Shaping a minibinder against a bacterial Nudix hydrolase domain

Let's begin with a phenylalanine. It sits on a loop between a proline and an isoleucine, offering an aromatic ring to the site on our target, a bacterial Nudix hydrolase domain-containing protein. Every structure and binding effect here is a computed prediction, and nothing has been measured.

Here is the target: MVEPSYCPKCGAKTVWAIPAGDNRERPICEACEFVHYVNPSTVVGAVCVFEDKFVLCKRAIEPRTGYWTIPAGFLELRETAVAGAIRETLEEANAKIQIRALLAVYSIPFISQTQILFLADLLDPNISAGEESLEVGLFRWEDIPWDELAFPTVQWSLEHARKTLADPSLPPDFNSREPEPF

Here is the starting minibinder: RRYEKYVSKKDTRTLLNKMFARVEYLFDKEGMSLDEALKKVKDDYKKLLKEEYGLSDELVEEFWKDFLDFGLPV

Predicted starting complex, target first:
Amino acid sequence: MVEPSYCPKCGAKTVWAIPAGDNRERPICEACEFVHYVNPSTVVGAVCVFEDKFVLCKRAIEPRTGYWTIPAGFLELRETAVAGAIRETLEEANAKIQIRALLAVYSIPFISQTQILFLADLLDPNISAGEESLEVGLFRWEDIPWDELAFPTVQWSLEHARKTLADPSLPPDFNSREPEPF
Amino acid sequence: RRYEKYVSKKDTRTLLNKMFARVEYLFDKEGMSLDEALKKVKDDYKKLLKEEYGLSDELVEEFWKDFLDFGLPV
Repeated sequence: MVEPSYCPKCGAKTVWAIPAGDNRERPICEACEFVHYVNPSTVVGAVCVFEDKFVLCKRAIEPRTGYWTIPAGFLELRETAVAGAIRETLEEANAKIQIRALLAVYSIPFISQTQILFLADLLDPNISAGEESLEVGLFRWEDIPWDELAFPTVQWSLEHARKTLADPSLPPDFNSREPEPF
Repeated sequence: RRYEKYVSKKDTRTLLNKMFARVEYLFDKEGMSLDEALKKVKDDYKKLLKEEYGLSDELVEEFWKDFLDFGLPV
């Protein structure tokens, strides 16, 4: 998260202070007193399924270039989470999907990020890599490259997706698990 | 990643997940600040990486950078 040094309204320097009626330090413009509220970023994405296979994308970009992930990316302004997930799957894998359910909401406080992930049906198995992907593929569960997944949320979402496919009444997943020994 | 000569992909996956879970536990359950939790996990696993896998200080820093990236989805 990039910390603002200058006011986006007037260009003067900002300082960290607690605004009136607030309980947290925010960057405040020294000149016009504009308060810059900075919020967590939102990632949207989908576990996309065709028959018994899962869509994975091999990352072409940092971080973790060459590792496998699900299609996902930052939610854009004026875009719903569903629309964003559909857009990201098209961009990263040329994949057309239909959203089936909310799969998970994961929090990553280290980077001030919230992930909203969906379970989706892949409508056409003819997929191909977008510019941010080195490779895309449809993987049977047994063939998922677990040791080469890019992020912990990829494994969490795939595991919950498999459970949800077997029992559609399961609720969405979230960071409520007790820490596990590994 | 140069540390991969010393730490297998399977062990790397296990270590990264344990480190992530440990930071989350310290932050969420013990109320430690994020900076304190990260420092504690780095110190504990630096010792393990050097003693069990023979990593140099330089390779430990490379492994740590990978851990931070592992927690940085997208």

That phenylalanine is Phe110. Three-letter names always belong to the target, while binder residues are spelled out. We compare each mutant with the parent sequence, meaning the best design so far.

We start at the binder's tail with valine 74 to methionine, which is predicted to bind more tightly. Valine touches the target's Val43 and Gly73 and makes a backbone hydrogen bond to Arg59. Methionine gives up that bond but keeps Val43 and reaches Ala72 and Phe74, so its longer nonpolar chain may fit better. It joins the parent sequence.

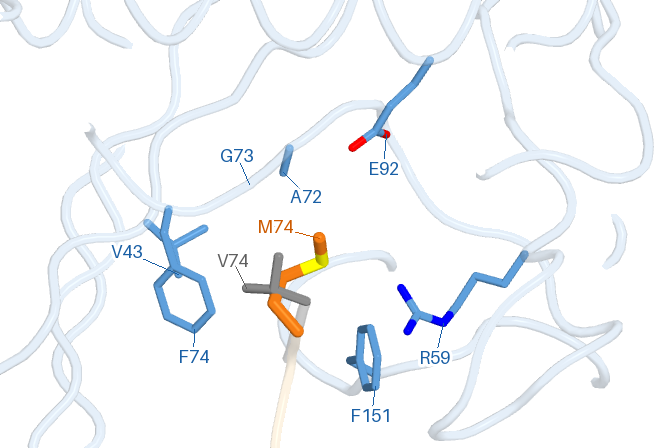
Valine 74 to methionine near Val43, Ala72 and Phe74, with the old side chain gray, the new one orange and the target's residues blue. Each close-up shows one of several predicted models, with close polar atoms joined by dashes; the text follows the consensus of the predictions, so the two can differ.

Next, in the fourth helix, comes phenylalanine 70 to glutamine, and the prediction is weaker binding. The ring lies against Arg64, Ala150, Phe151 and Pro152. Glutamine keeps only Pro152, and the binder shifts. A polar amide is probably a poor substitute on this largely nonpolar patch, so phenylalanine stays.

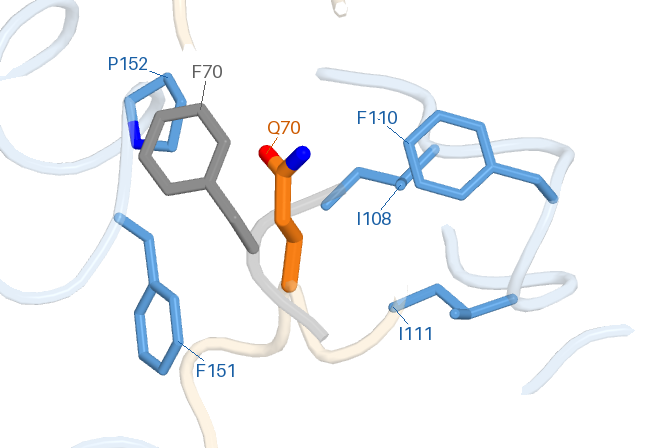
Phenylalanine 70 to glutamine near Phe151 and Pro152, with the old binder laid onto the new pose.

Lysine 9 to histidine, in the second helix, is predicted to bind far more weakly. Lysine forms a salt bridge with Glu148, whereas the mutant cannot be placed reliably on the target. With no trustworthy new contacts to inspect, the cause remains open. We keep lysine.

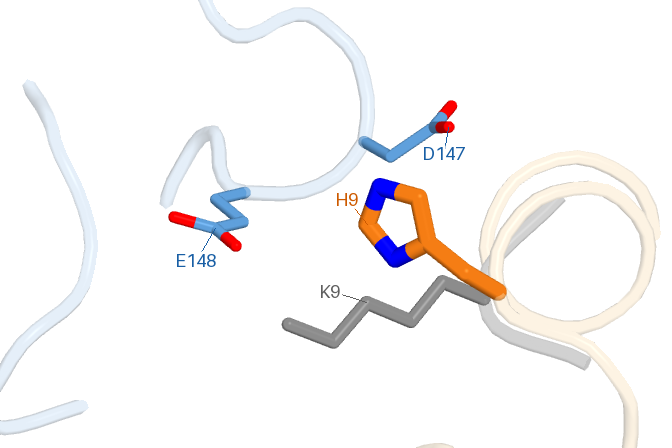
Lysine 9 to histidine beside Asp147 and Glu148, with the mutant laid onto the earlier pose.

One turn along, arginine 13 to methionine gives tighter predicted binding. Arginine touches Trp146, forms a salt bridge with Asp147 and hydrogen-bonds to Gln155. Methionine instead rests against Asp147, Glu148 and Leu149. Snug packing may be worth more here than polar bonds that compete with water. We carry it forward.

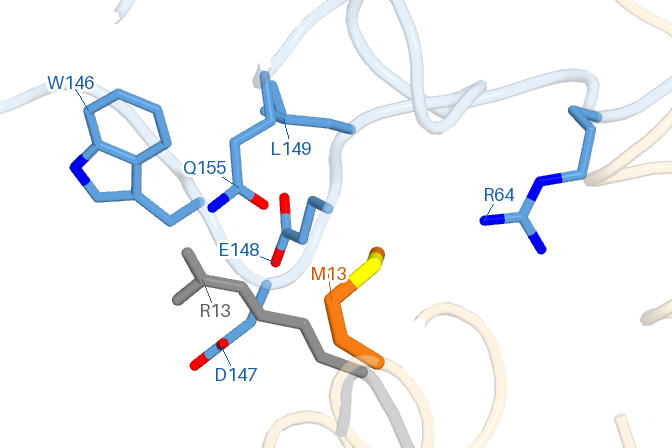
Arginine 13 to methionine among Trp146, Asp147, Glu148, Leu149 and Gln155.

Farther down that helix, the mutant with glutamate 24 to leucine is predicted to bind much more weakly. Glutamate hydrogen-bonds to Asn175, while leucine can only lean on it and on Pro109. The binder shifts, losing contacts at positions 69 and 72. That hydrogen bond may help set its orientation, and glutamate stays.

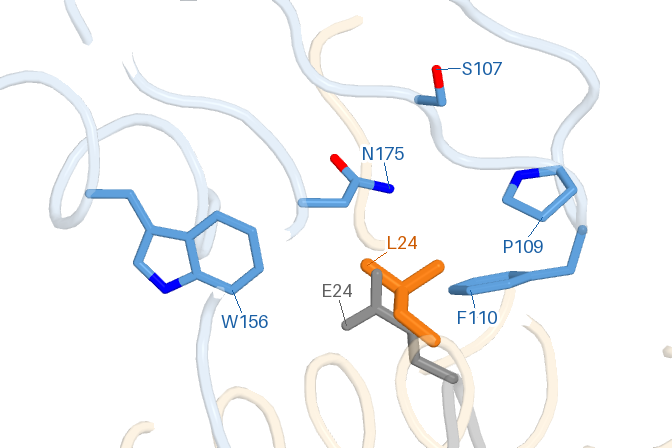
Glutamate 24 to leucine near Pro109 and Asn175.

Back in the fourth helix, aspartate 69 to serine weakens predicted binding. Aspartate sits near the like charge of Glu62, but it also touches Pro63 and Arg64. Serine retains only Pro63, and the pose moves. Losing the positively charged Arg64 as a neighbor plausibly outweighs any relief from repulsion, so we leave aspartate in place.

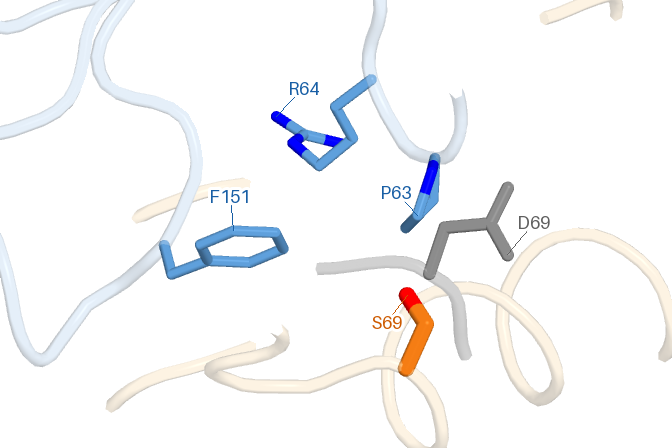
Aspartate 69 to serine beside Pro63 and Arg64.

In the tail, proline 73 to valine is predicted to bind about as tightly as the parent sequence. Proline now only grazes Ile111 and Phe151. Valine makes a backbone hydrogen bond to Gln113 and meets Gln115, Phe151, Pro152 and Thr153, but methionine 74 loses Val43. The changes may cancel, and proline remains.

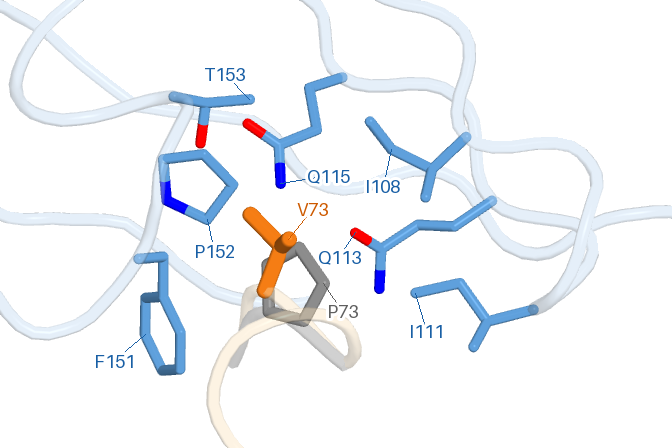
Proline 73 to valine near Gln113, Gln115, Phe151, Pro152 and Thr153.

With phenylalanine 70 to tyrosine, predicted binding is essentially unchanged. Tyrosine covers the same Arg64, Ala150, Phe151 and Pro152, although methionine 74 again loses Val43. Set beside the glutamine result, this suggests that the ring matters and a hydroxyl is merely tolerated. The parent sequence keeps phenylalanine.

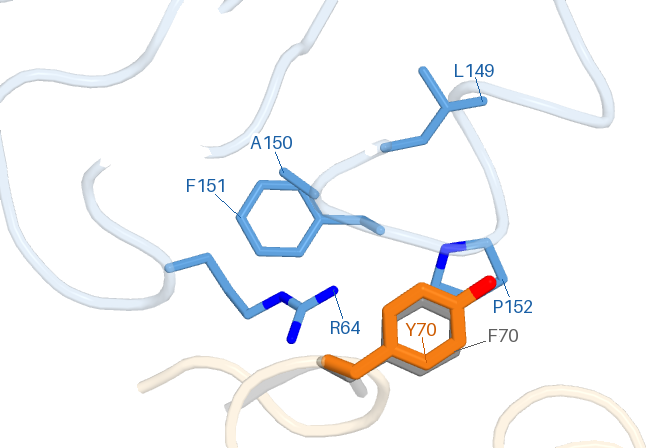
Phenylalanine 70 to tyrosine against Arg64, Ala150, Phe151 and Pro152.

Now take leucine 16 to phenylalanine together with alanine 21 to leucine, both in the second helix. This mutant is predicted to bind more tightly. Position 16 just brushes Arg64 before and after, while position 21 extends its reach from Pro179 to include Trp156 and Arg177. That added packing could explain the gain, but neither mutation is tested alone. Both go forward.

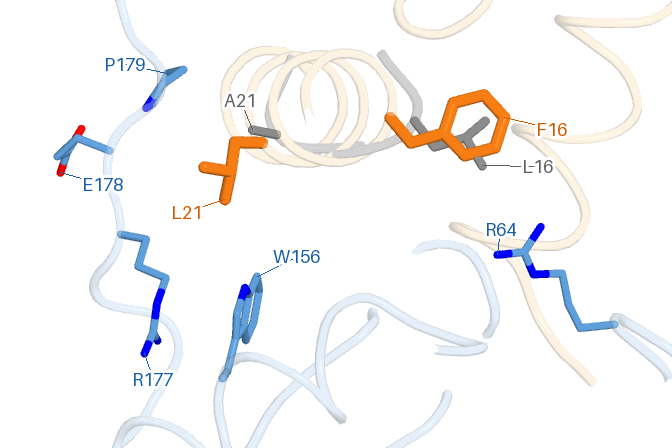
Leucine 16 to phenylalanine and alanine 21 to leucine, with Arg64, Trp156, Arg177 and Pro179.

For methionine 74 to glutamine, at the tip of the tail, we get weaker predicted binding. By now methionine only skims Pro63 and Phe74. Glutamine settles against Phe74, but the binder moves, and positions 13 and 20 lose Asp147 and Pro152. The local contacts do not explain this rearrangement. Methionine stays.

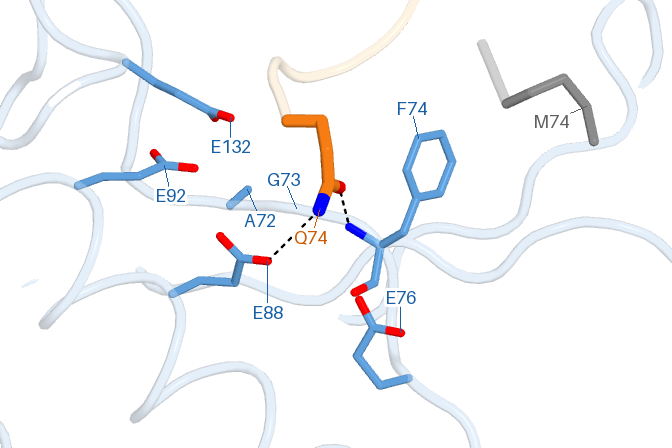
Methionine 74 to glutamine near Phe74, with the old binder laid onto the new pose.

In the second helix, phenylalanine 20 to tyrosine is predicted to tighten binding. Either ring sits against Phe110, Pro152 and Trp156, a setting well suited to aromatics. Elsewhere, glutamate 24 gains Phe110 and leucine 72 loses Ile111. No hydrogen bond appears for the hydroxyl, so the reason for the gain is unclear. Tyrosine enters the parent sequence.

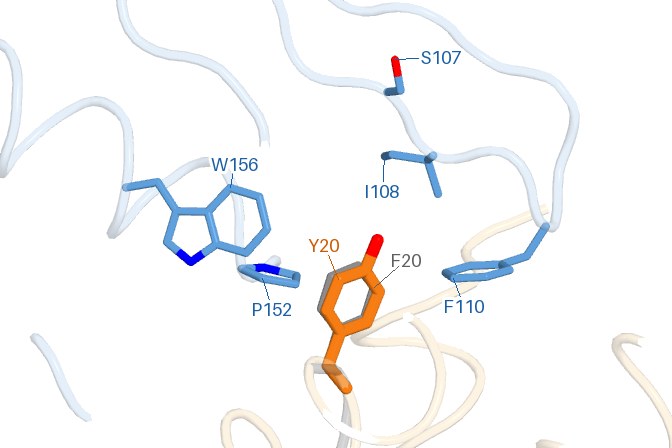
Phenylalanine 20 to tyrosine among Phe110, Pro152 and Trp156.

The next mutant combines aspartate 66 to glutamate in the fourth helix with leucine 72 to methionine and proline 73 to phenylalanine in the tail. It is predicted to bind more tightly. Aspartate hardly reaches Arg64, whereas the longer glutamate forms a salt bridge with it. Position 72 moves from Phe110 to Ile108 and Phe151, and position 73 moves from Ile111 and Phe151 to Phe110. Charge pairing and nonpolar packing may both help, but we cannot divide the credit. All three are kept.

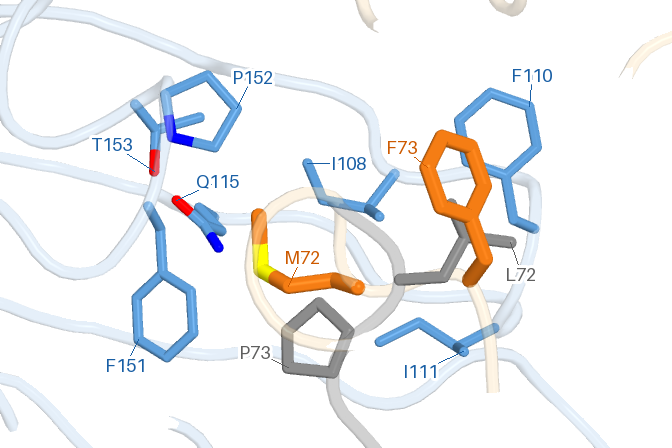
Leucine 72 to methionine and proline 73 to phenylalanine near Ile108, Phe110, Ile111 and Phe151.

When lysine 9 to tyrosine accompanies phenylalanine 27 to isoleucine, both in the second helix, predicted binding is far weaker. In the parent sequence, lysine pairs with Glu148 and phenylalanine lies on Pro109 and Phe110. The mutant has no dependable placement. It echoes the histidine result at position 9, but either mutation could be responsible, and neither is kept.

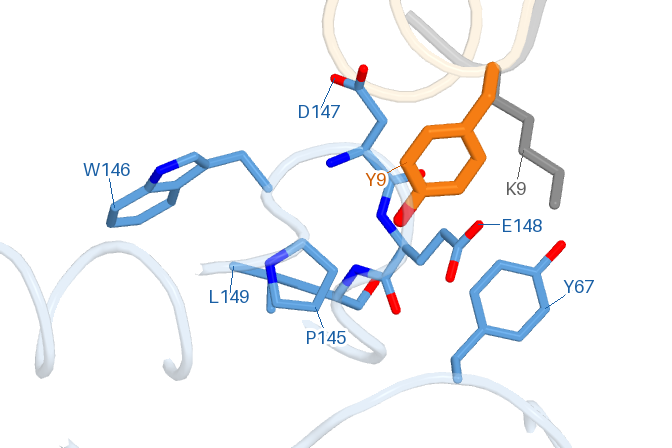
Lysine 9 to tyrosine near Asp147 and Glu148, with the mutant laid onto the earlier pose.

Glutamate 66 to leucine, in the fourth helix, is predicted to bind much more weakly. Leucine still touches Arg64 but cannot form the salt bridge. The binder shifts, with tyrosine 20 leaving Pro152 and phenylalanine 27 leaving Phe110. This suggests that an acid here helps hold the wider interface in register. Glutamate stays.

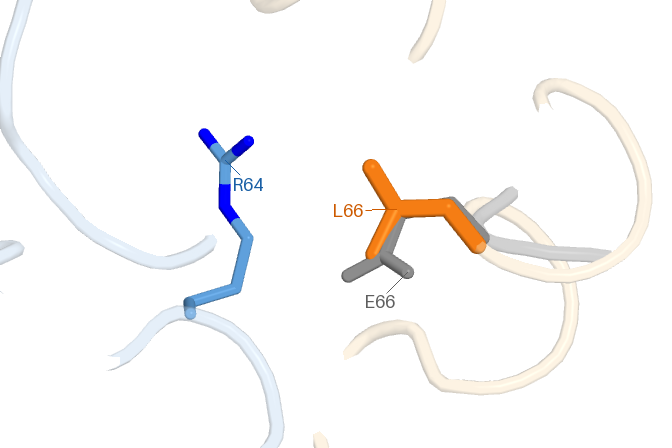
Glutamate 66 to leucine beside Arg64, with the old binder laid onto the new pose.

Pairing lysine 9 to valine with methionine 74 to asparagine leaves predicted binding about the same. Valine trades the Glu148 salt bridge for contact with Asp147, and the tail residue only grazes Ile111 either way. So that bridge seems dispensable here, and the earlier losses at position 9 may reflect ring shape more than charge, although this pair could hide offsetting effects. The parent sequence stands.

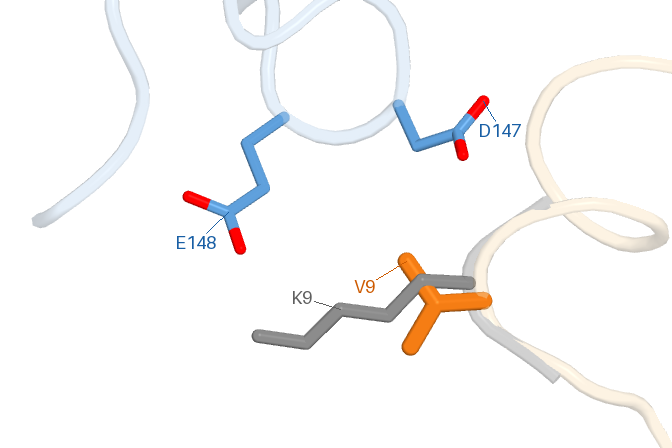
Lysine 9 to valine beside Asp147 and Glu148.

Our best design therefore carries methionine 13, phenylalanine 16, tyrosine 20, leucine 21, glutamate 66, methionine 72, phenylalanine 73 and methionine 74. It is predicted to bind far more tightly than the starting minibinder, with a confidently modelled interface.

Here is its sequence: RRYEKYVSKKDTMTLFNKMYLRVEYLFDKEGMSLDEALKKVKDDYKKLLKEEYGLSDELVEEFWKEFLDFGMFM

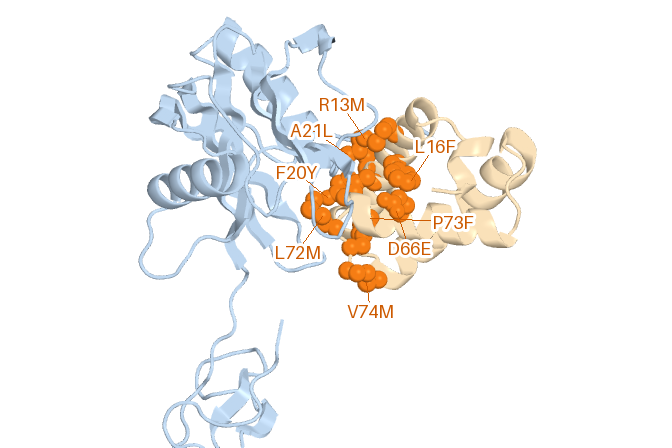
The whole final complex, with the target pale blue, the binder pale orange and the side chains that differ from the start as orange spheres.

So what does this target want? The predictions favor an aromatic core, with tyrosine 20 against Phe110, Pro152 and Trp156, and phenylalanine or tyrosine at 70 between Arg64 and Phe151. Methionine suits position 13, beside Leu149. Nonpolar side chains at 21, 27, 72 and 73 complete the packing, though their individual worth is less certain.

Around that core, the predictions favor acids: glutamate 24 for Asn175, glutamate 66 for Arg64, and aspartate 69 despite nearby Glu62. They argue against leucine at 24 or 66, serine at 69, glutamine at 70 or 74, and histidine, or perhaps any ring, at 9.